Fitting a minibinder to cytochrome c

The binding site on this alphaproteobacterial cytochrome c poses a problem of mixed chemistry. Leucines, prolines and phenylalanines, many of them on loops, lie among charged side chains and exposed backbone. A binder has to cover the greasy parts while paying for any polar group it takes away from water.

Our binder has 77 residues and meets the site with helices 1 and 3. All structures and binding effects here come from computation, not from experiment.

Target sequence: MRKVIALGGAALMTALSITSVRAAEAPAKIQKDCAVCHQMSGPASPDLAARQTRKGPPLFFTGNKFRRDWLEAWLQKPTRIRPAGDFAPDHAAKGPEGDAVDAASLSGHPAVDAPAAKQIADYLMTLTPNTALLAKEDYTPGRVSARIGAMDFVKFKGCSGCHKDTPKYGGFSGPELHTAWQRLQPPFIVSYIRDPAAWEPRTLMPNKHLNTAGIHKLANYLRTIGEKPEKAK

Starting binder: MTKVELMDKFIDLKREVSKVKDGDEKSKVFDEIFIVVEQLLKIVKPDKREFYFIHIKKILKMQGASEEKIEALKKKL

Predicted starting complex, target first:
Amino acid sequence: MRKVIALGGAALMTALSITSVRAAEAPAKIQKDCAVCHQMSGPASPDLAARQTRKGPPLFFTGNKFRRDWLEAWLQKPTRIRPAGDFAPDHAAKGPEGDAVDAASLSGHPAVDAPAAKQIADYLMTLTPNTALLAKEDYTPGRVSARIGAMDFVKFKGCSGCHKDTPKYGGFSGPELHTAWQRLQPPFIVSYIRDPAAWEPRTLMPNKHLNTAGIHKLANYLRTIGEKPEKAK
Amino acid sequence: MTKVELMDKFIDLKREVSKVKDGDEKSKVFDEIFIVVEQLLKIVKPDKREFYFIHIKKILKMQGASEEKIEALKKKL
């Protein structure tokens, strides 16, 4: 029995060695490919110049931010989440009905096949440097009616100034939020509203200093609009 | 200062103003914000200036900036 324990220890060391080699090779390739547009390692960019040359959000806390199933599907059929890209004033133009997005100034996101999407999602979902920020949140997802939630989002808190809560309503300077519940982990939604700069120090999203109940009401509204059957169409 | 340097300074001041208590200290931080924003708007291309102003105005209103000072800034452009 003591000789079997020693052999078991050697097998464990071998398994750890194999795991380390595969993890290093896969992350390096994915990091190289994604780093053209995304920050792949922390901390969040220390200066705006470096952030503004990138075409997409930081990915080094993906496992704290996105839902796995959504991310894997999105990589195969990407949609535009930021209607005016990374900085809206550079992608705005005068349209016949007022300010509009200059679609010609924007680039699409490359699509990948299902095996590549799985491999990328497997890696990105391991990136969880900000688990401590999420652990501070004591949020149980609830609901608020779409009518009451929209009044709060639009009238009382002014989130629609920068964010769309439907495909056709709201500002285009921030990411659209009508799919936020499908794409984002609930504790991340709450944590980001509480203190956006804790995640992205160079963000333009204001801290509104909402109390916990106010933050949870917004998150509950995002759930209500995100789980509507008509959004799938 | 460059556009990027002015935007960085705006972001720093925006974060500072969210941390100070209402009153004279917060008002002084807003005064610095308005100086930086005016400089920024004067160096952006004229055809983009209104889009910069509208975007920044939304942020400033959510931070509690004075409506009167926002309107005064608009008149300087």

Each design mutates the best binder so far, called the incumbent. Residues belong to the binder unless marked as the target's.

Q: On helix 3, Phe51 lies against target Pro89, Ala92, Ala93, Lys94 and Asp99, and Met62 against target Pro206 and Lys208. Does Phe51Leu with Met62Tyr make a tighter or a looser binder?

A: Looser, in the prediction. Tyr62 keeps methionine's partners, but Leu51 loses target Pro89 and Lys94. Reduced packing may be the cost, though this pair alone cannot assign blame.

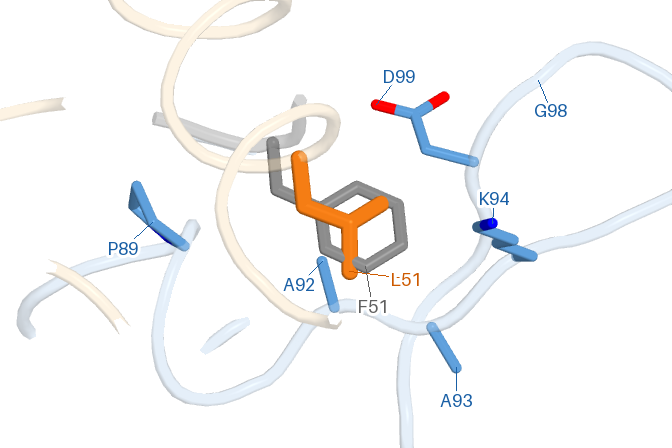
Phe51Leu near target Pro89, Ala92 and Ala93, with the old side chain gray, the new one orange and target residues blue. These views use one predicted model apiece and draw its polar contacts as dashes; the discussion ignores those that don't recur across predictions.

Q: Glu50 forms a salt bridge with target Lys94, beside the patch under Phe51. Which way does binding move with Glu50Arg and Phe51Asp?

A: Downward: predicted binding deteriorates. Arg50 pairs with target Asp99, while Asp51 packs only against target Ala92 and brings a like charge near Asp99. Lost packing and repulsion probably outweigh the new bridge.

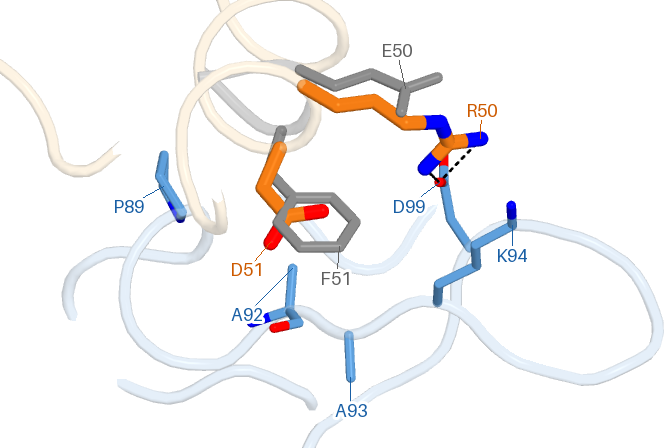
Glu50Arg and Phe51Asp near target Ala92, Lys94 and Asp99.

Q: Ile59, on helix 3, rests against target Leu204. What does Ile59Val do to binding?

A: Modelled binding weakens. Valine is one carbon smaller and only grazes that leucine, suggesting that isoleucine's extra reach matters.

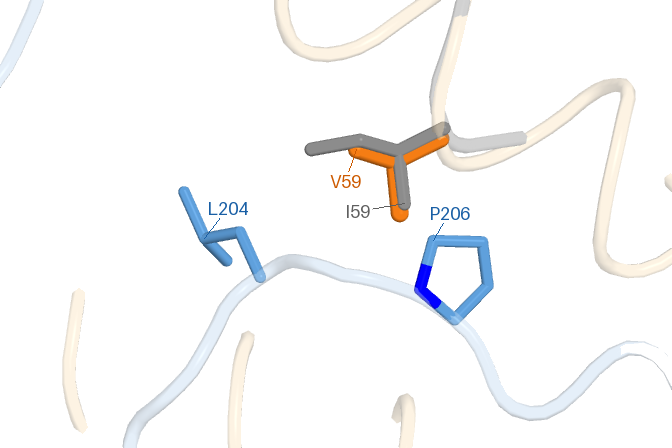
Ile59Val with target Leu204 and Pro206.

Q: Asp8, on helix 1, touches target Leu48, hydrogen-bonds to its backbone and pairs with target Arg202. Lys48, on helix 3, bonds to the backbone of target Ala92. Would you expect Asp8Gln with Lys48Phe to destabilise the complex?

A: Yes, the predicted loss is large. No reliable pose emerges, so the new contacts are unknown. Glutamine cannot form the salt bridge, nor phenylalanine the side-chain hydrogen bond, and either loss could matter.

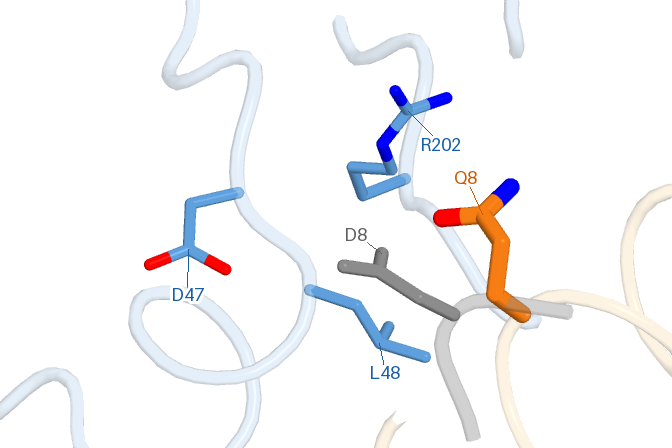
Asp8Gln with target Asp47, Leu48 and Arg202.

Q: Phe51 spans the target patch from Pro89 to Asp99. Is Phe51Leu alone tighter or looser than the incumbent?

A: It is computed to be looser. Leucine retains only target Ala92 and Ala93, and His55 slips off target Phe87. Being hydrophobic is apparently not enough, as a branched chain covers less of this patch than a flat ring.

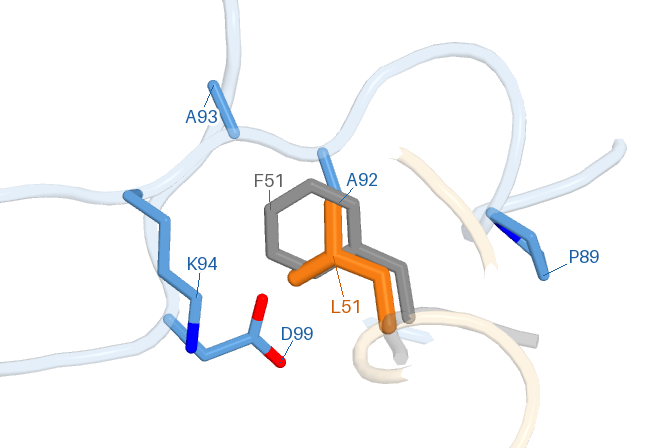
Phe51Leu with target Pro89, Ala92, Ala93, Lys94 and Asp99.

Q: Asp8 holds target Leu48 and Arg202, while Gln63 on helix 3 touches target Pro206. In which direction do Asp8Leu and Gln63Met shift binding?

A: Sharply downward, by prediction. Leu8 packs against target Leu48, Arg51 and Arg202 but makes neither the salt bridge nor the hydrogen bond, and Met63 finds no lasting partner. Greasy contact seems a poor substitute for aspartate's bonds, though Met63 may share the blame.

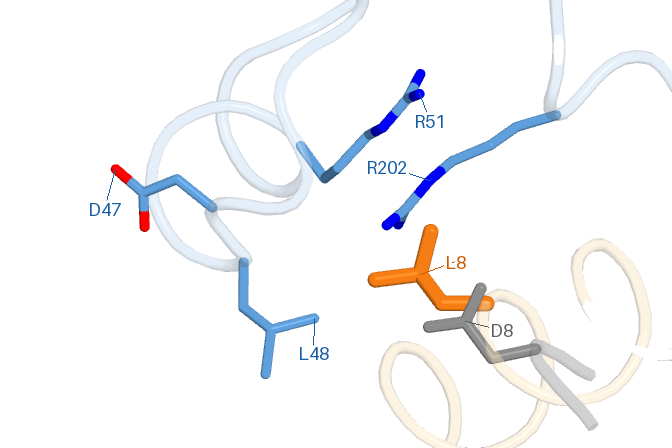
Asp8Leu with target Leu48, Arg51 and Arg202.

Q: Lys14, on helix 1, leans on target Leu204. What consequence does Lys14Arg have?

A: Predicted binding becomes weaker. Arginine adds hydrogen bonds to the backbone of target Thr203 and Leu204, yet Phe10, Ile11 and Arg15 lose contact with target Leu204, Leu48 and Ala197, respectively. The bulkier tip may unsettle packing along the helix.

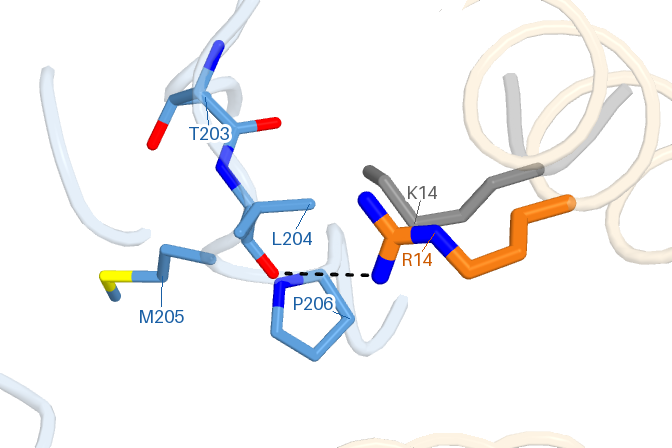
Lys14Arg beside target Thr203 through Pro206.

Q: The Phe51 ring touches target Asp99 as well as the nearby proline and alanines. Would Phe51Arg destabilise the complex?

A: Yes, that is the prediction. Arg51 forms a salt bridge with target Asp99 and keeps both alanines, but leaves target Pro89 and Lys94, and Glu50 loses its own bridge. The new charge pair apparently cannot repay those losses.

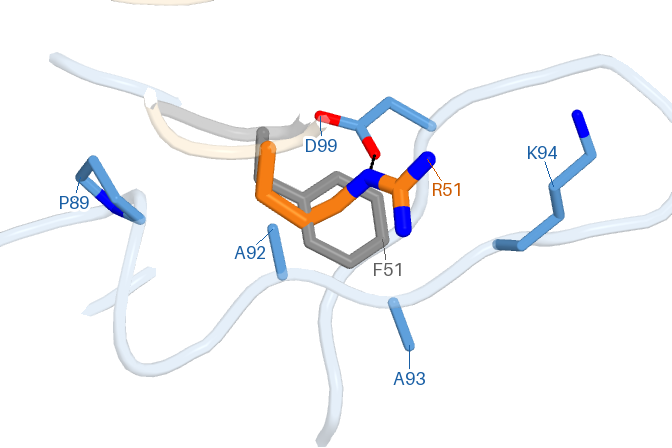
Phe51Arg with target Pro89, Lys94 and Asp99.

Q: Ile59 meets target Leu204. Is the Ile59Phe variant a tighter or a looser binder?

A: Much looser, as modelled. Phe59 makes no stable contact, and Met7, Phe10 and Lys14 all lose target Leu204. The ring probably fits badly enough to disrupt the whole cluster around that leucine.

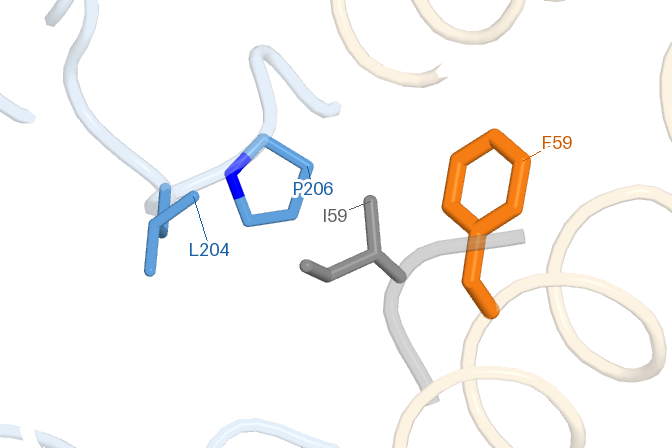
Ile59Phe with target Leu204 and Pro206.

Q: Arg15, on helix 1, touches target Ala197 and sits near the like charge of target Arg202. Lys58, on helix 3, contacts target Gly161 and Cys162, bonding to the glycine's backbone. Which way do Arg15Gln and Lys58Pro move binding?

A: Upward: predicted binding improves, and both mutations enter the incumbent. Gln15 hydrogen-bonds to the backbone of target Pro201. Pro58 keeps lysine's packing without its hydrogen bond, and Ile59 gains target Pro206. Relief of repulsion is a plausible reason, but neither mutation is tested alone.

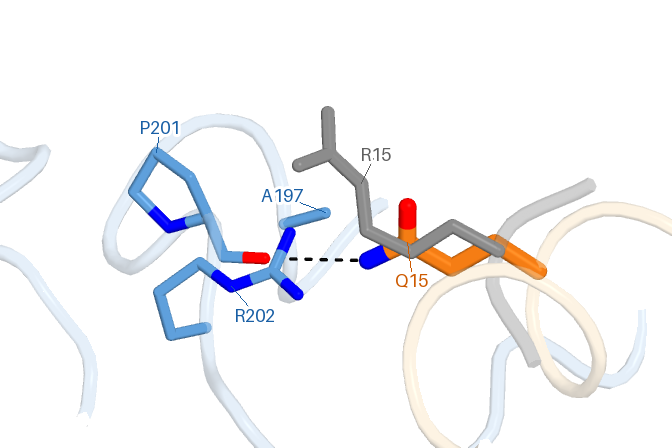
Arg15Gln with target Ala197, Pro201 and Arg202.

Q: Ile54, on helix 3, only brushes target Asp99. What does Ile54Ser do to binding?

A: Computed binding weakens. Serine hydrogen-bonds to that aspartate, but Phe51, Tyr52 and His55 lose target Ala93, Phe87 and Pro89, respectively. Isoleucine's bulk may help position its neighbours.

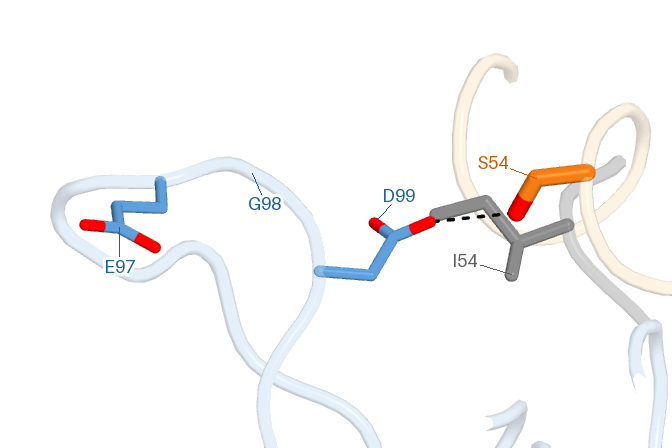
Ile54Ser with target Glu97, Gly98 and Asp99.

Q: Asp8 still engages target Leu48 and Arg202, and Phe51 covers target Pro89 and Ala92 through Lys94. Would you expect Asp8Pro with Phe51Tyr to destabilise the complex?

A: Yes, severely in the prediction, with no trustworthy pose to inspect. Proline removes the charge and may distort helix 1, so tyrosine's own effect remains unknown.

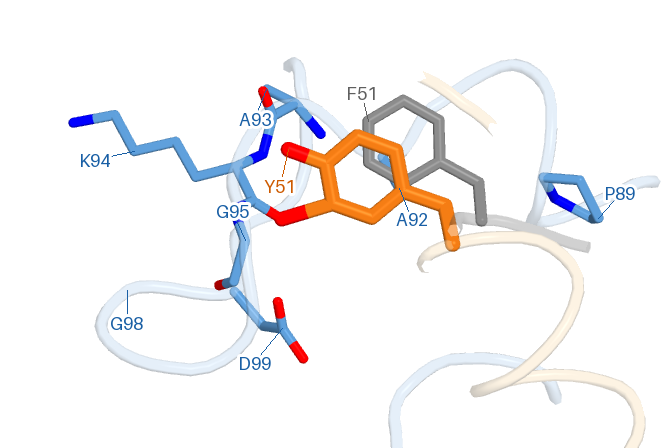
Phe51Tyr with target Pro89, Ala92, Ala93 and Lys94.

Q: Ser18, on helix 1, hydrogen-bonds to target His209, while Lys48 now just skims target Pro89 and Asp90. Is Ser18Tyr with Lys48Ser tighter or looser than the incumbent?

A: It is predicted to be far looser. Its placement is too uncertain for contacts to explain why. Tyrosine might crowd a spot suited to serine, but Ser48 could also contribute.

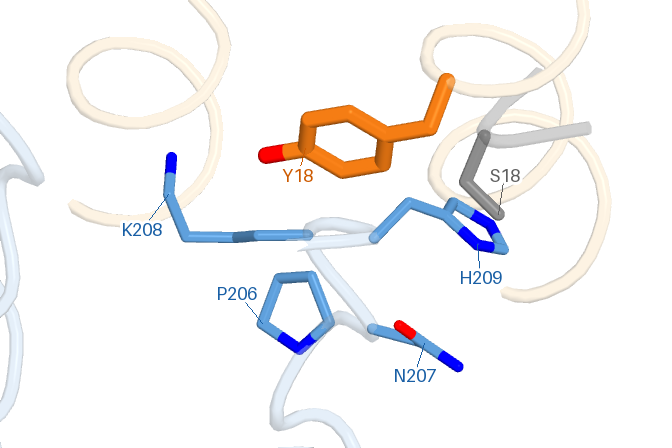
Ser18Tyr beside target Pro206 through His209.

Q: Met62 nestles against target Gly158, Pro206 and Lys208, and Gln63 lightly touches target Pro206 and Asn207. Where do Met62Glu and Gln63Phe take binding?

A: Steeply downward, as computed, and no dependable pose results. Putting a charge where methionine packs could be costly, as could the added ring next door.

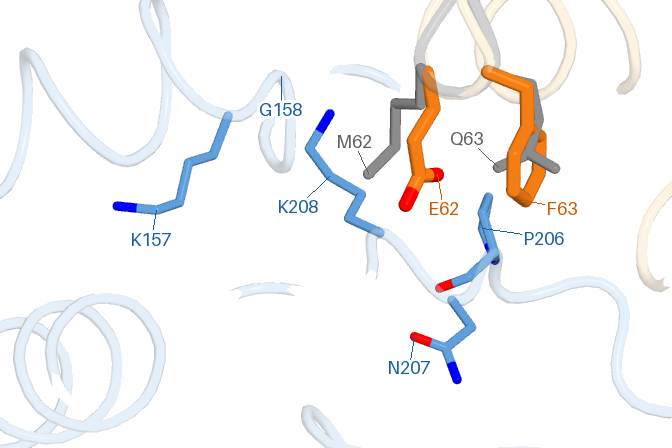
Met62Glu and Gln63Phe laid onto the earlier design's pose, near target Gly158, Pro206 and Lys208.

Q: His55, on helix 3, contacts target Pro89, Ser173 and Leu204. What consequence does His55Leu have?

A: Predicted binding becomes stronger, making this design the incumbent. Leu55 keeps target Pro89 and Leu204 and trades the serine for target Phe87, although Met7 loses its hold on target Leu204. A nonpolar side chain likely suits these greasy surroundings better than histidine's polar ring.

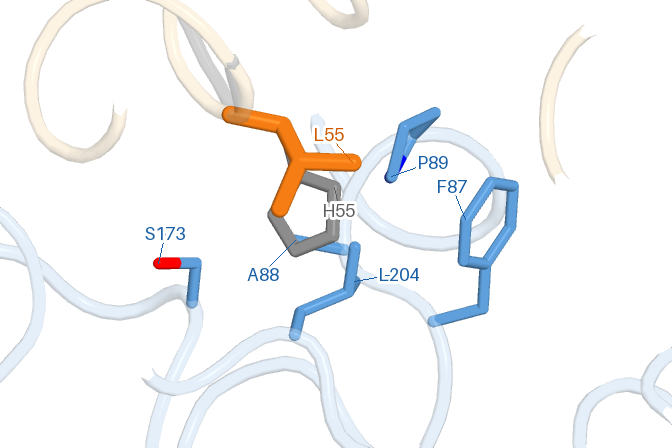
His55Leu with target Phe87, Pro89, Ser173 and Leu204.

Q: Lys14 now bonds to the backbone of target Thr203 and Met205 while touching target Leu204. Phe51 covers target Pro89, Ala92 and Ala93. Would Lys14Met with Phe51His destabilise the complex?

A: No, predicted stability stays about the same, and the incumbent remains. Met14 has no steady partner, while His51 packs against target Pro89 and Ala92 and bonds to the proline's backbone. Its flat ring may stand in for phenylalanine, or the two mutations may offset each other.

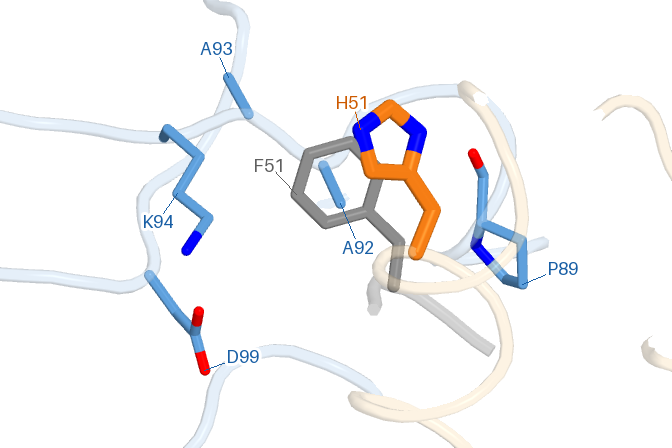
Phe51His with target Pro89, Ala92 and Ala93.

Q: On helix 1, Phe10 touches target Leu204 and Gln15 bonds to the backbone of target Pro201. Does Phe10Tyr with Gln15Glu bind more tightly or more loosely?

A: Neither; predicted affinity roughly matches the incumbent, which stays. Tyr10 keeps the leucine contact, and Glu15 loses the hydrogen bond, merely grazing target Ala197 and Met205. Contacts regained by Val4, Met7 and Asp8 may compensate.

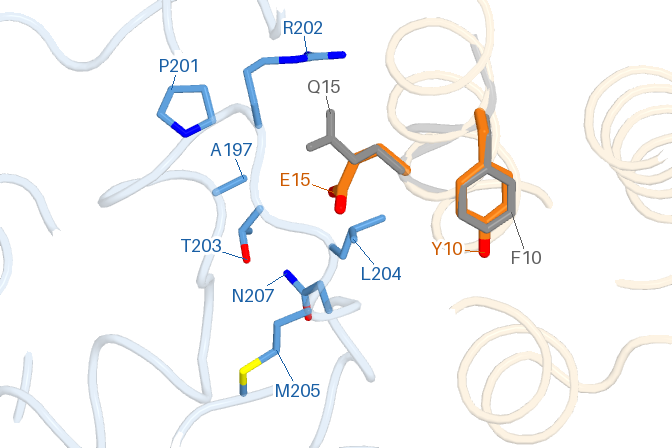
Phe10Tyr and Gln15Glu with target Ala197, Pro201, Leu204 and Met205.

The best design overall carries Arg15Gln, His55Leu and Lys58Pro. It is predicted to bind far better than the start, with a confidently modelled interface.

Final binder: MTKVELMDKFIDLKQEVSKVKDGDEKSKVFDEIFIVVEQLLKIVKPDKREFYFILIKPILKMQGASEEKIEALKKKL

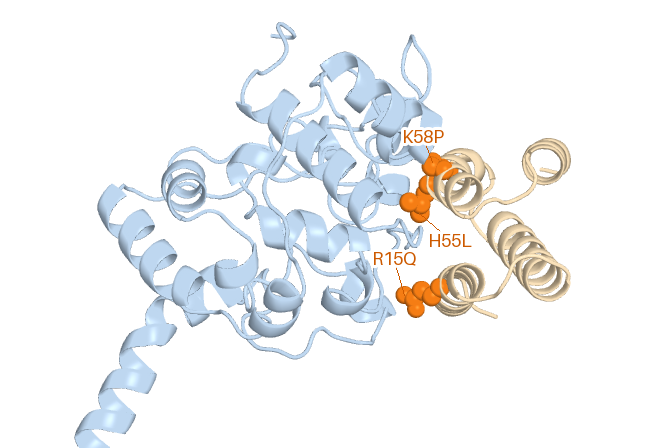
The final complex, with the target pale blue, the binder pale orange and side chains that differ from the start as orange spheres.

What does this target want? The predictions favor a closely fitted nonpolar core. Phe10, Ile11, Leu55 and Ile59 surround target Leu204, while Tyr52 and Leu55 cover target Phe87 and Pro89. Leucine beats histidine at 55, and isoleucine at 59 beats both valine and phenylalanine. Position 51 appears to prefer a flat ring, and Pro58 and Met62 extend the packing to target Cys162 and Pro206.

Around that core, the predictions favor acidic Asp8 and Asp12 facing target Arg202, probably no positive charge at 15, lysine over arginine at 14, and a small hydrogen-bonding Ser18 beside target His209. Every design that replaces Asp8 fares much worse, though each carries a second mutation. Above all, they argue against trading packing for an extra polar bond: Arg14, Arg51 and Ser54 each add polar contacts, and each lowers predicted binding.